# Substitutions in a minibinder against a Myroides DUF4142 protein

The target is a DUF4142 domain-containing protein from Myroides. The site is largely helical, with adjoining loops, and presents many charged and polar side chains along with a tryptophan.

Target sequence: MIFLALIIALAAIACKERPTAKDPEKMAKDQNKANLDHTNYSQGNYHREDSKQGMNQNNHNDKKYADIIVDVISDQLYEIELAKTGKTRANSLRVREFATELEKHHTKRLQQLNALAGQFNYAIPRNLSDSQWKDIQDIESTNSKKFDKKWIDEVISAHNKAVDILIKGIDKTDHINIKNELNNTLQEVRSHLESANYIKNNIINK

The binder has 82 residues and initially meets this site through its second helix.

Starting binder sequence: QLLRDQAAAQLEEYALFQAMVHDNDIGSEAEQKRANKLKVRLRRALVRYQVSGSEADRQELQEAMRVLKVFQERILAEAARQ

Predicted complex (target, then binder):
């Protein structure tokens, strides 16, 4: 009796609190793979001997470029939402000013990356994953006394992950316009890291 | 379209409300934590509906908006009794 009532209550809560789980980054990568495979077959490139060699290599390069751009866009979307938490919740004025700067810079960067992806007709993520939203909720729910430290540590962590993604992407891309955009993004991310470490050590750590 | 604009406006208005609550030390720590969860629920629901346009996501957005507004009204009523 009691276990049945608990199961029903948990199912009702789960239904109300269970929006459709999606991984927009994976969806974009899967769409790009399907689009590239379909385009090559429709053009008949698969049935030509020279086209067989070119088709396999062209698909590999284009998928690689698409995956890099999707990874970077996914990171920028997360960093924008993270910046918004700092804008509204940070106690230190300096931290709120830095959060405002991050939101502005990542929003502009996202617009540039979206335009680049559009030039190639790549699908892109337009939302955070459920895992990323959970991370945002955890930061937003941090108590007031601990917020600034937890937030700056997450900013540093997210930007370090972005550096890793960008360095690998720059190494793997031969396309000059993609490489230039990734380098510009890396330069901006490194500038943010320098500021974030300064704030952590000189503003937050007393 | 209209719903998205309304949700965005509610988030902006709530940011001003939250600053006032913080500056006047209104509400318990538990209430502040609840408020922050409801704000993220609304923000997440808005982004999802903007992407999908689905009826399920529209209904979740409307519910997240309603729940945050009800919570905000309760906090204002508690503040008025001080």
């Amino acid at each position: 009796m009691i276990f049945l009532a608990l199961i029903i209550a948990l199912a009702a809560i789960a239904c109300k609190e269970r929006p459709t789980a999606k991984d927009p980054e994976k969806m974009a990568k899967d769409q790009n793979k399907a689009n590239l495979d379909h385009t090559n077959y429709s053009q008949g490139n698969y049935h030509r001997e020279d086209s067989k060699q070119g088709m396999n290599q062209n698909n590999h390069n284009d998928k690689k470029y698409a995956d890099i751009i999707v990874d970077v866009i996914s990171d920028q979307l997360y960093e924008i939402e993270l910046a918004k938490t700092g804008k509204t919740r940070a106690n230190s004025l300096r931290v709120r000013e830095f959060a405002t700067e991050l939101e502005k810079h990542h929003t502009k960067r996202l617009q540039q990356l979206n335009a680049l992806a559009g030039q190639f007709n790549y699908a892109i993520p337009r939302n955070l994953s459920d895992s990323q939203w959970k991370d945002i909720q955890d930061i937003e729910s941090t108590n007031s006394k601990k917020f600034d430290k937890k937030w700056i540590d997450e900013v540093i962590s997210a930007h370090n992950k972005a550096v890793d993604i960008l360095i690998k992407g720059i190494d793997k891309t031969d396309h000059i316009n993609i490489k230039n955009e990734l380098n510009n993004t890396l330069q901006e991310v490194r500038s943010h890291l320098e500021s974030a470490n300064y704030i952590k050590n000189n503003i937050i750590n007393k | 379209q209209l719903l998205r604009d309304q949700a965005a406006a509610q988030l902006e208005e709530y940011a001003l409300f939250q600053a006032m609550v913080h500056d006047n030390d209104i509400g318990s720590e538990a209430e502040q934590k609840r408020a922050n969860k409801l704000k993220v629920r609304l923000r997440r629901a808005l982004v999802r509906y903007q992407v999908s346009g689905s009826e399920a996501d529209r209904q979740e957005l409307q519910e997240a908006m309603r729940v945050l507004k009800v919570f905000q009204e309760r906090i204002l009523a508690e503040a008025a009794r001080q």

All structures and effects on binding are computed, not measured, and may be mistaken. Each mutant is made from, and compared with, the incumbent, the best design up to that point.

## The helix 2 face and neighbouring helix 1

R43H replaces a helix 2 arginine that lies against target Glu81, Lys84 and Trp133 and forms a salt bridge with Glu81. Predicted binding is greatly reduced, and the starting design is kept. The mutant cannot be placed reliably on the target. Histidine, shorter and mostly neutral, probably cannot supply the reach and charge that Glu81 calls for.

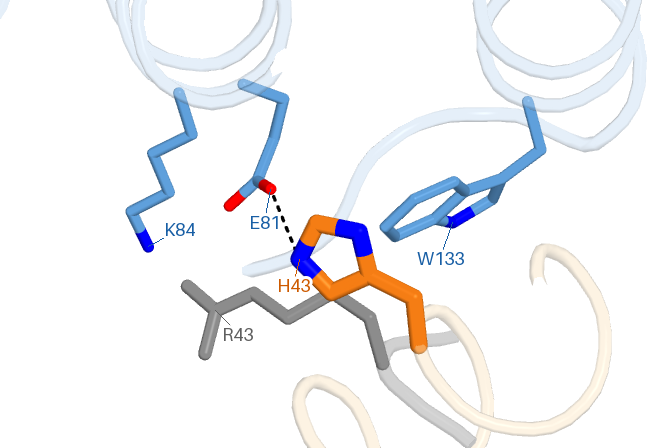
R43H is shown with target Glu81, Lys84 and Trp133, with the old side chain in gray, the new one in orange and target residues in blue. Only one of the repeated predictions is pictured each time, with dashes for its possible hydrogen bonds; the text goes by what most predictions agree on, which may be fewer bonds.

D23R reverses the charge of a helix 1 aspartate that has no persistent target partner. The result is a large improvement in predicted binding, and this mutant becomes the incumbent. Arg23 also lacks a stable contact, although binder Gln18 gains a hydrogen bond to target Glu140. The effect may be indirect, and the contacts do not explain its size.

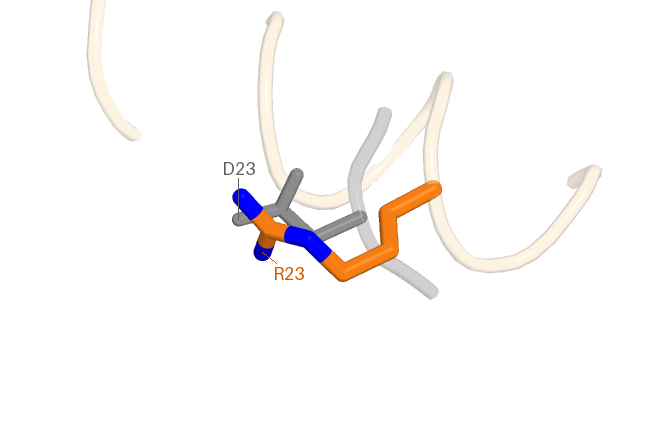
D23R is shown with no target residue near enough to draw.

S52D alters a helix 2 serine that grazes target Arg18. Predicted binding is reduced, so serine stays. Aspartate finds no lasting partner despite the nearby arginine, and the bond from binder Gln18 to target Glu140 disappears, perhaps reflecting a shift in how the binder sits.

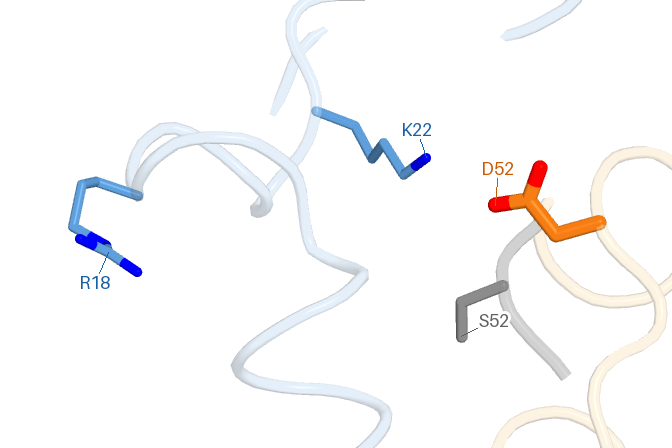
S52D is shown with target Arg18 and Lys22.

## Around target Glu140

Q18T shortens the helix 1 glutamine that rests against target Arg89 and hydrogen-bonds to Glu140. This leaves predicted binding essentially unchanged, and the incumbent stands. Thr18 makes no consistent contact, but binder Arg23 gains a hydrogen bond to the backbone of target Thr88, which may offset the loss.

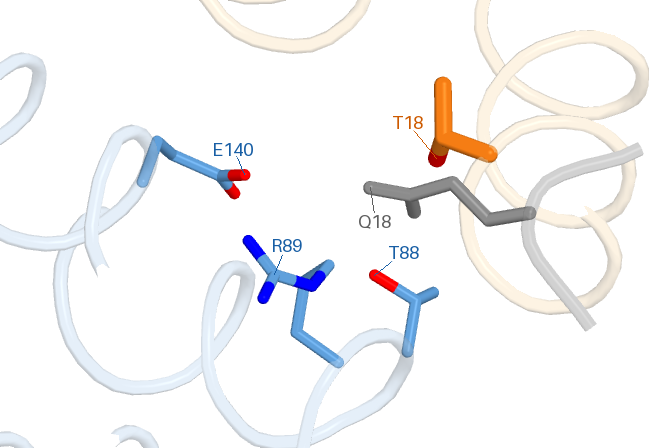
Q18T is shown with target Thr88, Arg89 and Glu140.

N36S changes a helix 2 asparagine that, in the incumbent, touches target Glu140 without a hydrogen bond. Predicted binding improves, and the substitution is carried forward with D23R. Ser36 hydrogen-bonds to the backbone of target Glu140 and contacts both Glu140 and Ser141. A smaller side chain plausibly fits this close approach more easily.

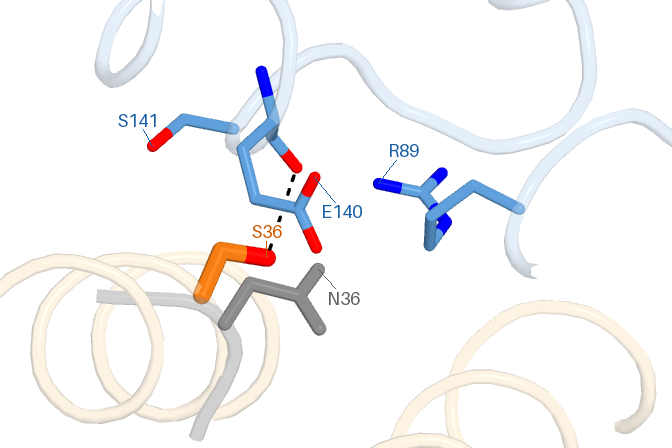
N36S is shown with target Arg89, Glu140 and Ser141.

V40I enlarges a valine seated against target Gln137 and Glu140. There is no appreciable change in predicted binding, and valine is retained. Isoleucine meets the same residues, so its extra carbon appears to be accommodated without benefit.

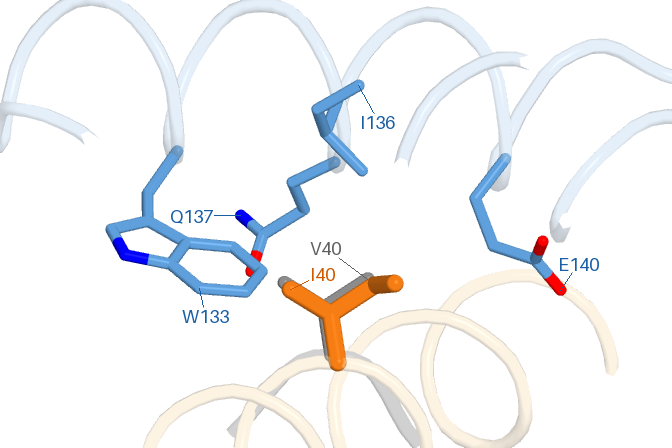
V40I is shown with target Trp133, Ile136, Gln137 and Glu140.

Q18V puts a small nonpolar residue in place of the glutamine that contacts target Arg89 and bonds to Glu140. With predicted binding improved, this mutant takes over as incumbent. Val18 only skims those residues, but binder Ala19 now meets target Thr88, and binder Arg48 forms a salt bridge with target Asp130. Helix 1 may settle more favorably. Size alone is a doubtful explanation, since the similarly sized threonine gives no gain, albeit in a design lacking N36S.

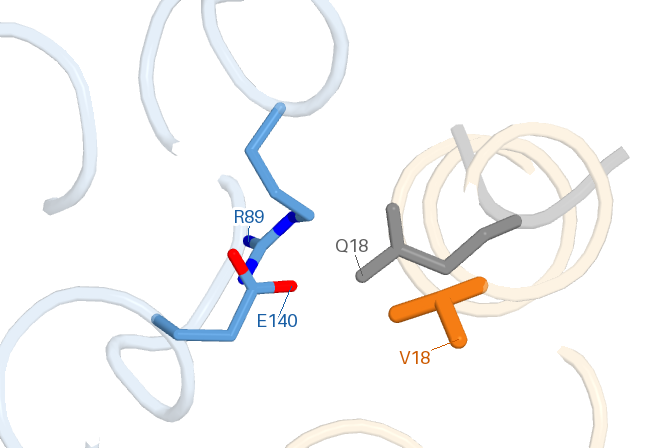
Q18V is shown with target Arg89 and Glu140.

## Along helix 2, from target Ser141 to the Arg126 loop

K33L removes the charge of a lysine in marginal contact with target Ser141. Predicted binding holds level, and the substitution is not adopted. Leucine is equally peripheral, which probably explains the tolerance. The salt bridge between binder Arg48 and target Asp130 is lost at no evident cost.

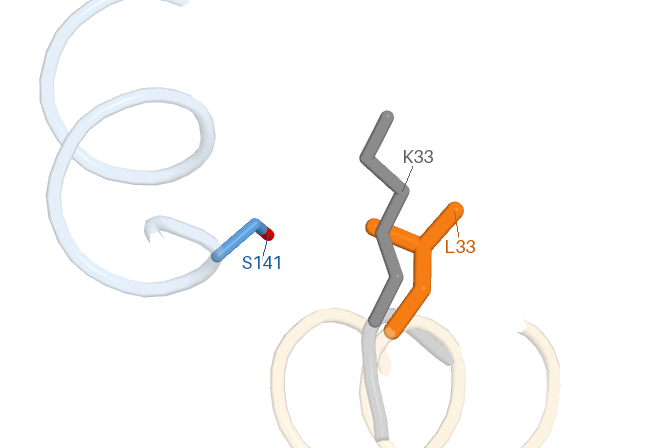
K33L is shown with target Ser141.

R44I replaces an arginine lying against target Trp133. The mutant roughly matches the incumbent in predicted binding and is set aside. Isoleucine keeps the tryptophan contact, suggesting that nonpolar surface serves here as well as a charged side chain.

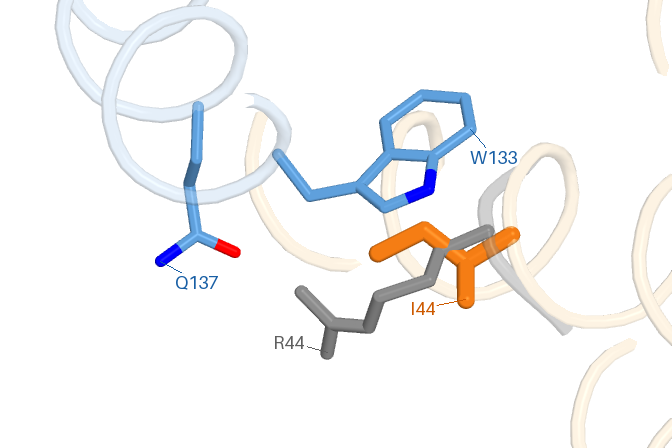
R44I is shown with target Trp133 and Gln137.

V51S introduces a small polar residue where valine leans on target Arg126. Predicted binding is about the same, and valine remains. Serine only brushes target Arg18, Arg126 and Asn127, so the valine contact seems to contribute little.

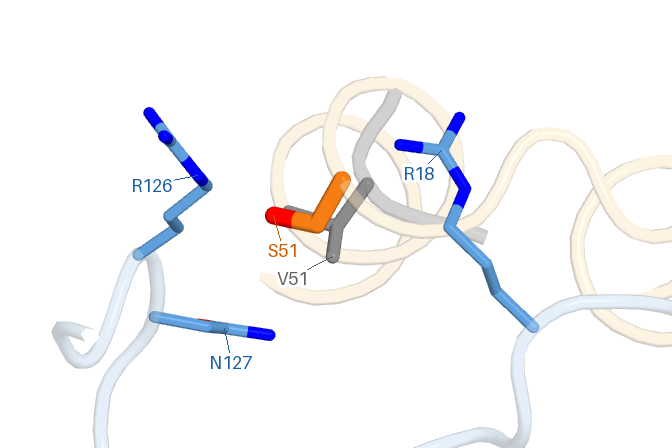
V51S is shown with target Arg18, Arg126 and Asn127.

S36G removes the side chain of the serine that bonds to the backbone of target Glu140 and contacts Ser141. No clear shift in predicted binding follows, and serine is kept. Glycine touches both residues lightly, while the backbone of binder Lys33 gains a hydrogen bond to target Ser141. The serine's bond is apparently dispensable or replaceable.

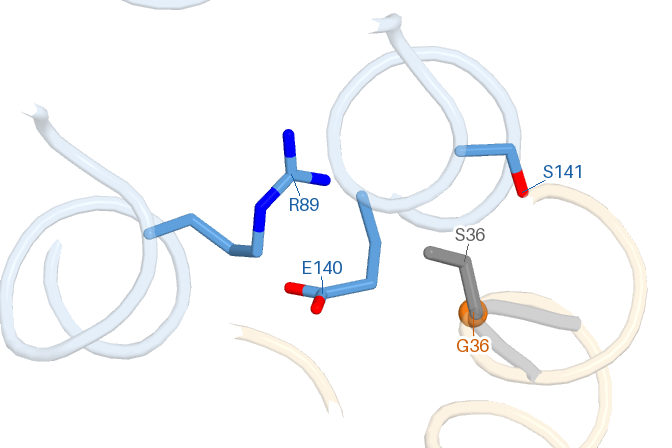
S36G is shown with target Arg89, Glu140 and Ser141.

R48E reverses the charge of an arginine that contacts target Thr20 and pairs with Asp130. Predicted binding is effectively unchanged, leaving the incumbent in place. Glu48 forms a salt bridge with target Lys22, and binder Arg44 takes over target Asp130. This exchange of partners probably absorbs the reversal.

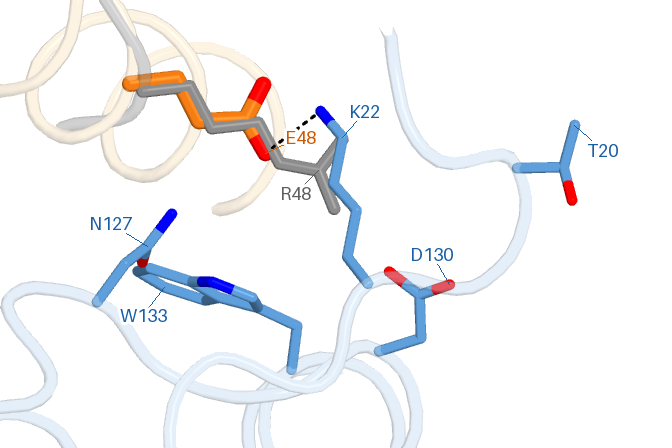
R48E is shown with target Thr20, Lys22, Asn127, Asp130 and Trp133.

K37R conserves the charge of a lysine that rests on target Gln137. The substitution is neutral for predicted binding and is not retained. Arginine makes the same contact, and its larger head group appears to add nothing.

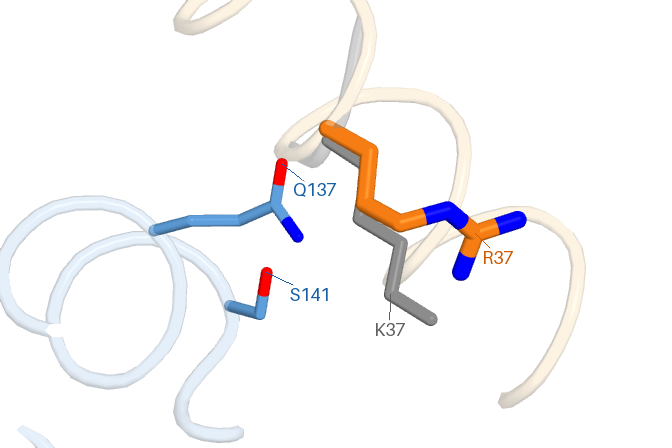
K37R is shown with target Gln137 and Ser141.

S52Y places an aromatic ring where the incumbent's serine has no regular target contact. Predicted binding stays comparable, and the incumbent continues. Tyrosine reaches target Ala21, Pro24 and Asn127, probably too loosely to help. The salt bridge to target Asp130 passes from binder Arg48 to Arg44.

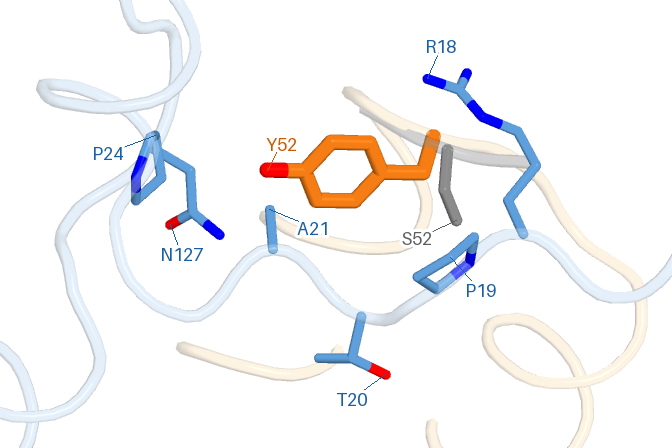
S52Y is shown with target Arg18, Pro19, Thr20, Ala21, Pro24 and Asn127.

S36A takes the hydroxyl from the serine that sits against target Glu140 and Ser141 and bonds to the Glu140 backbone. Predicted binding hardly moves, so Ser36 stays. Alanine preserves the packing without that bond, and binder His22 loses its hydrogen bond to target Arg89. Because glycine, alanine and serine fare alike, small size is the likeliest advantage over asparagine.

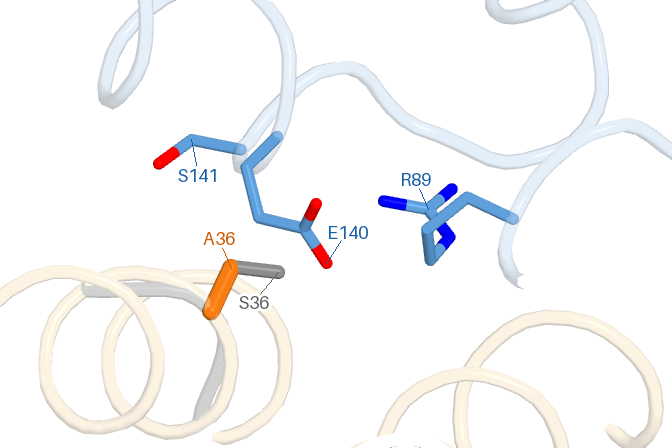
S36A is shown with target Arg89, Glu140 and Ser141.

R48K substitutes lysine for the arginine that engages target Thr20 and Asp130. Arginine is kept, as predicted binding shows no real difference. Lys48 makes only glancing contact with target Asn127, and binder Arg44 again pairs with target Asp130, probably compensating.

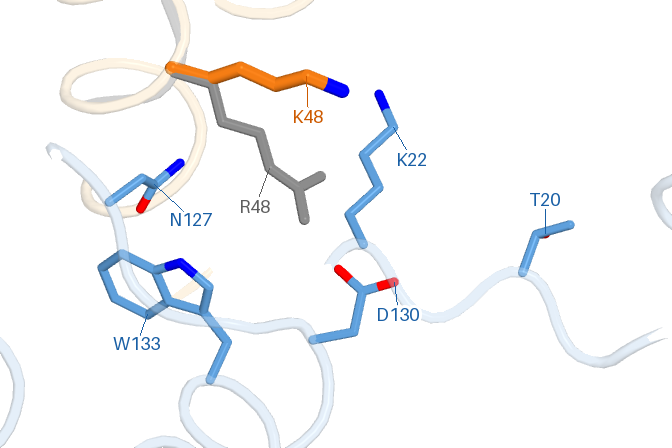
R48K is shown with target Thr20, Lys22, Asn127, Asp130 and Trp133.

V40K introduces a long, charged side chain where valine nestles among target Ile136, Gln137 and Glu140. Predicted binding is sharply reduced, and the mutant is discarded. No dependable bound arrangement emerges, so its contacts are unknown. Given that isoleucine is tolerated, the likely problem is fitting lysine's length and charge into a closely packed spot, even with a glutamate nearby.

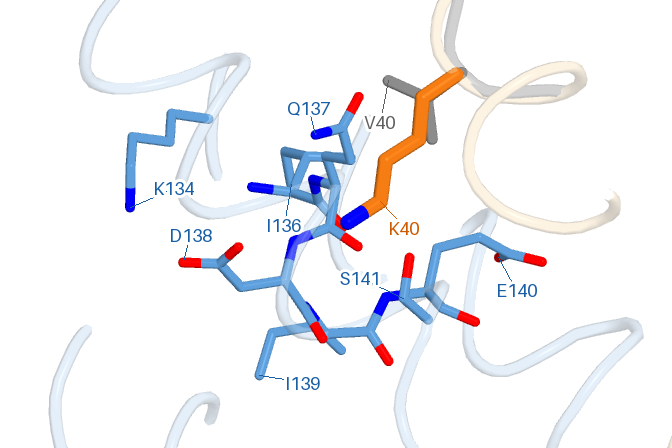
V40K, laid onto the incumbent's pose, is shown with target Lys134 and Ile136 through Ser141.

V51N exchanges the valine beside target Arg126 for a polar amide. Predicted binding is much as before, and the substitution is not carried forward. Asparagine keeps the contact and adds a hydrogen bond to the Arg126 backbone, a gain that may only repay the cost of shedding water.

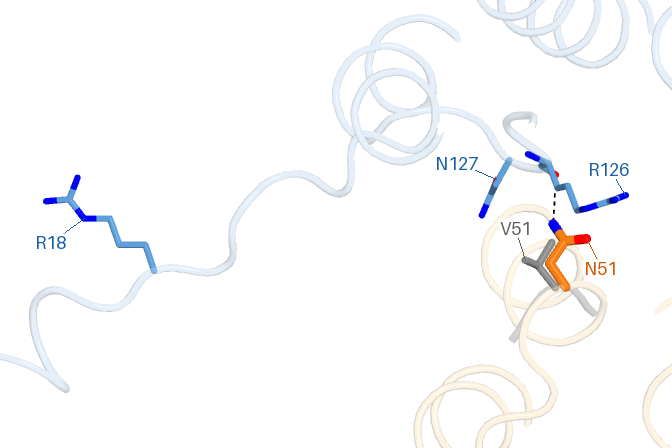
V51N is shown with target Arg18, Arg126 and Asn127.

## The interface as a whole

The best design is Q18V+D23R+N36S. Its predicted binding is greatly improved over the start, and its interface is modelled with confidence.

Final binder sequence: QLLRDQAAAQLEEYALFVAMVHRNDIGSEAEQKRASKLKVRLRRALVRYQVSGSEADRQELQEAMRVLKVFQERILAEAARQ

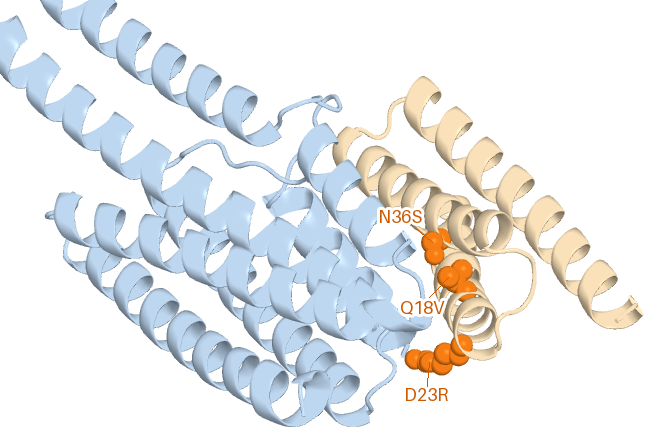
The final complex is shown with the target in pale blue, the binder in pale orange and side chains that differ from the start as orange spheres.

The predictions favor an interface centred on helix 2. Binder position 43 suits arginine, which pairs with target Glu81 and lies against Trp133. Position 40 suits a branched hydrophobic residue, valine or isoleucine, and position 36 a small one. Binder Lys39 bonds to target Thr88 and Glu140, and binder Val47 contacts target Asn127 and Trp133, although neither is tested by substitution.

On helix 1, the predictions favor valine at position 18 and arginine at 23. In the final model, binder Arg23 hydrogen-bonds to the backbone of target Thr88 and Ala90 despite the nearby positive charge of target Arg96. Binder Ala15 and Ala19 meet target Thr88, and binder His22 bonds to target Arg89.

Binder positions 33, 37, 44, 48 and 51 tolerate the replacements examined, and either Arg44 or Arg48 can pair with target Asp130. For predicted binding, the choices to avoid are histidine at 43, lysine at 40 and aspartate at 23, and to a lesser degree aspartate at 52.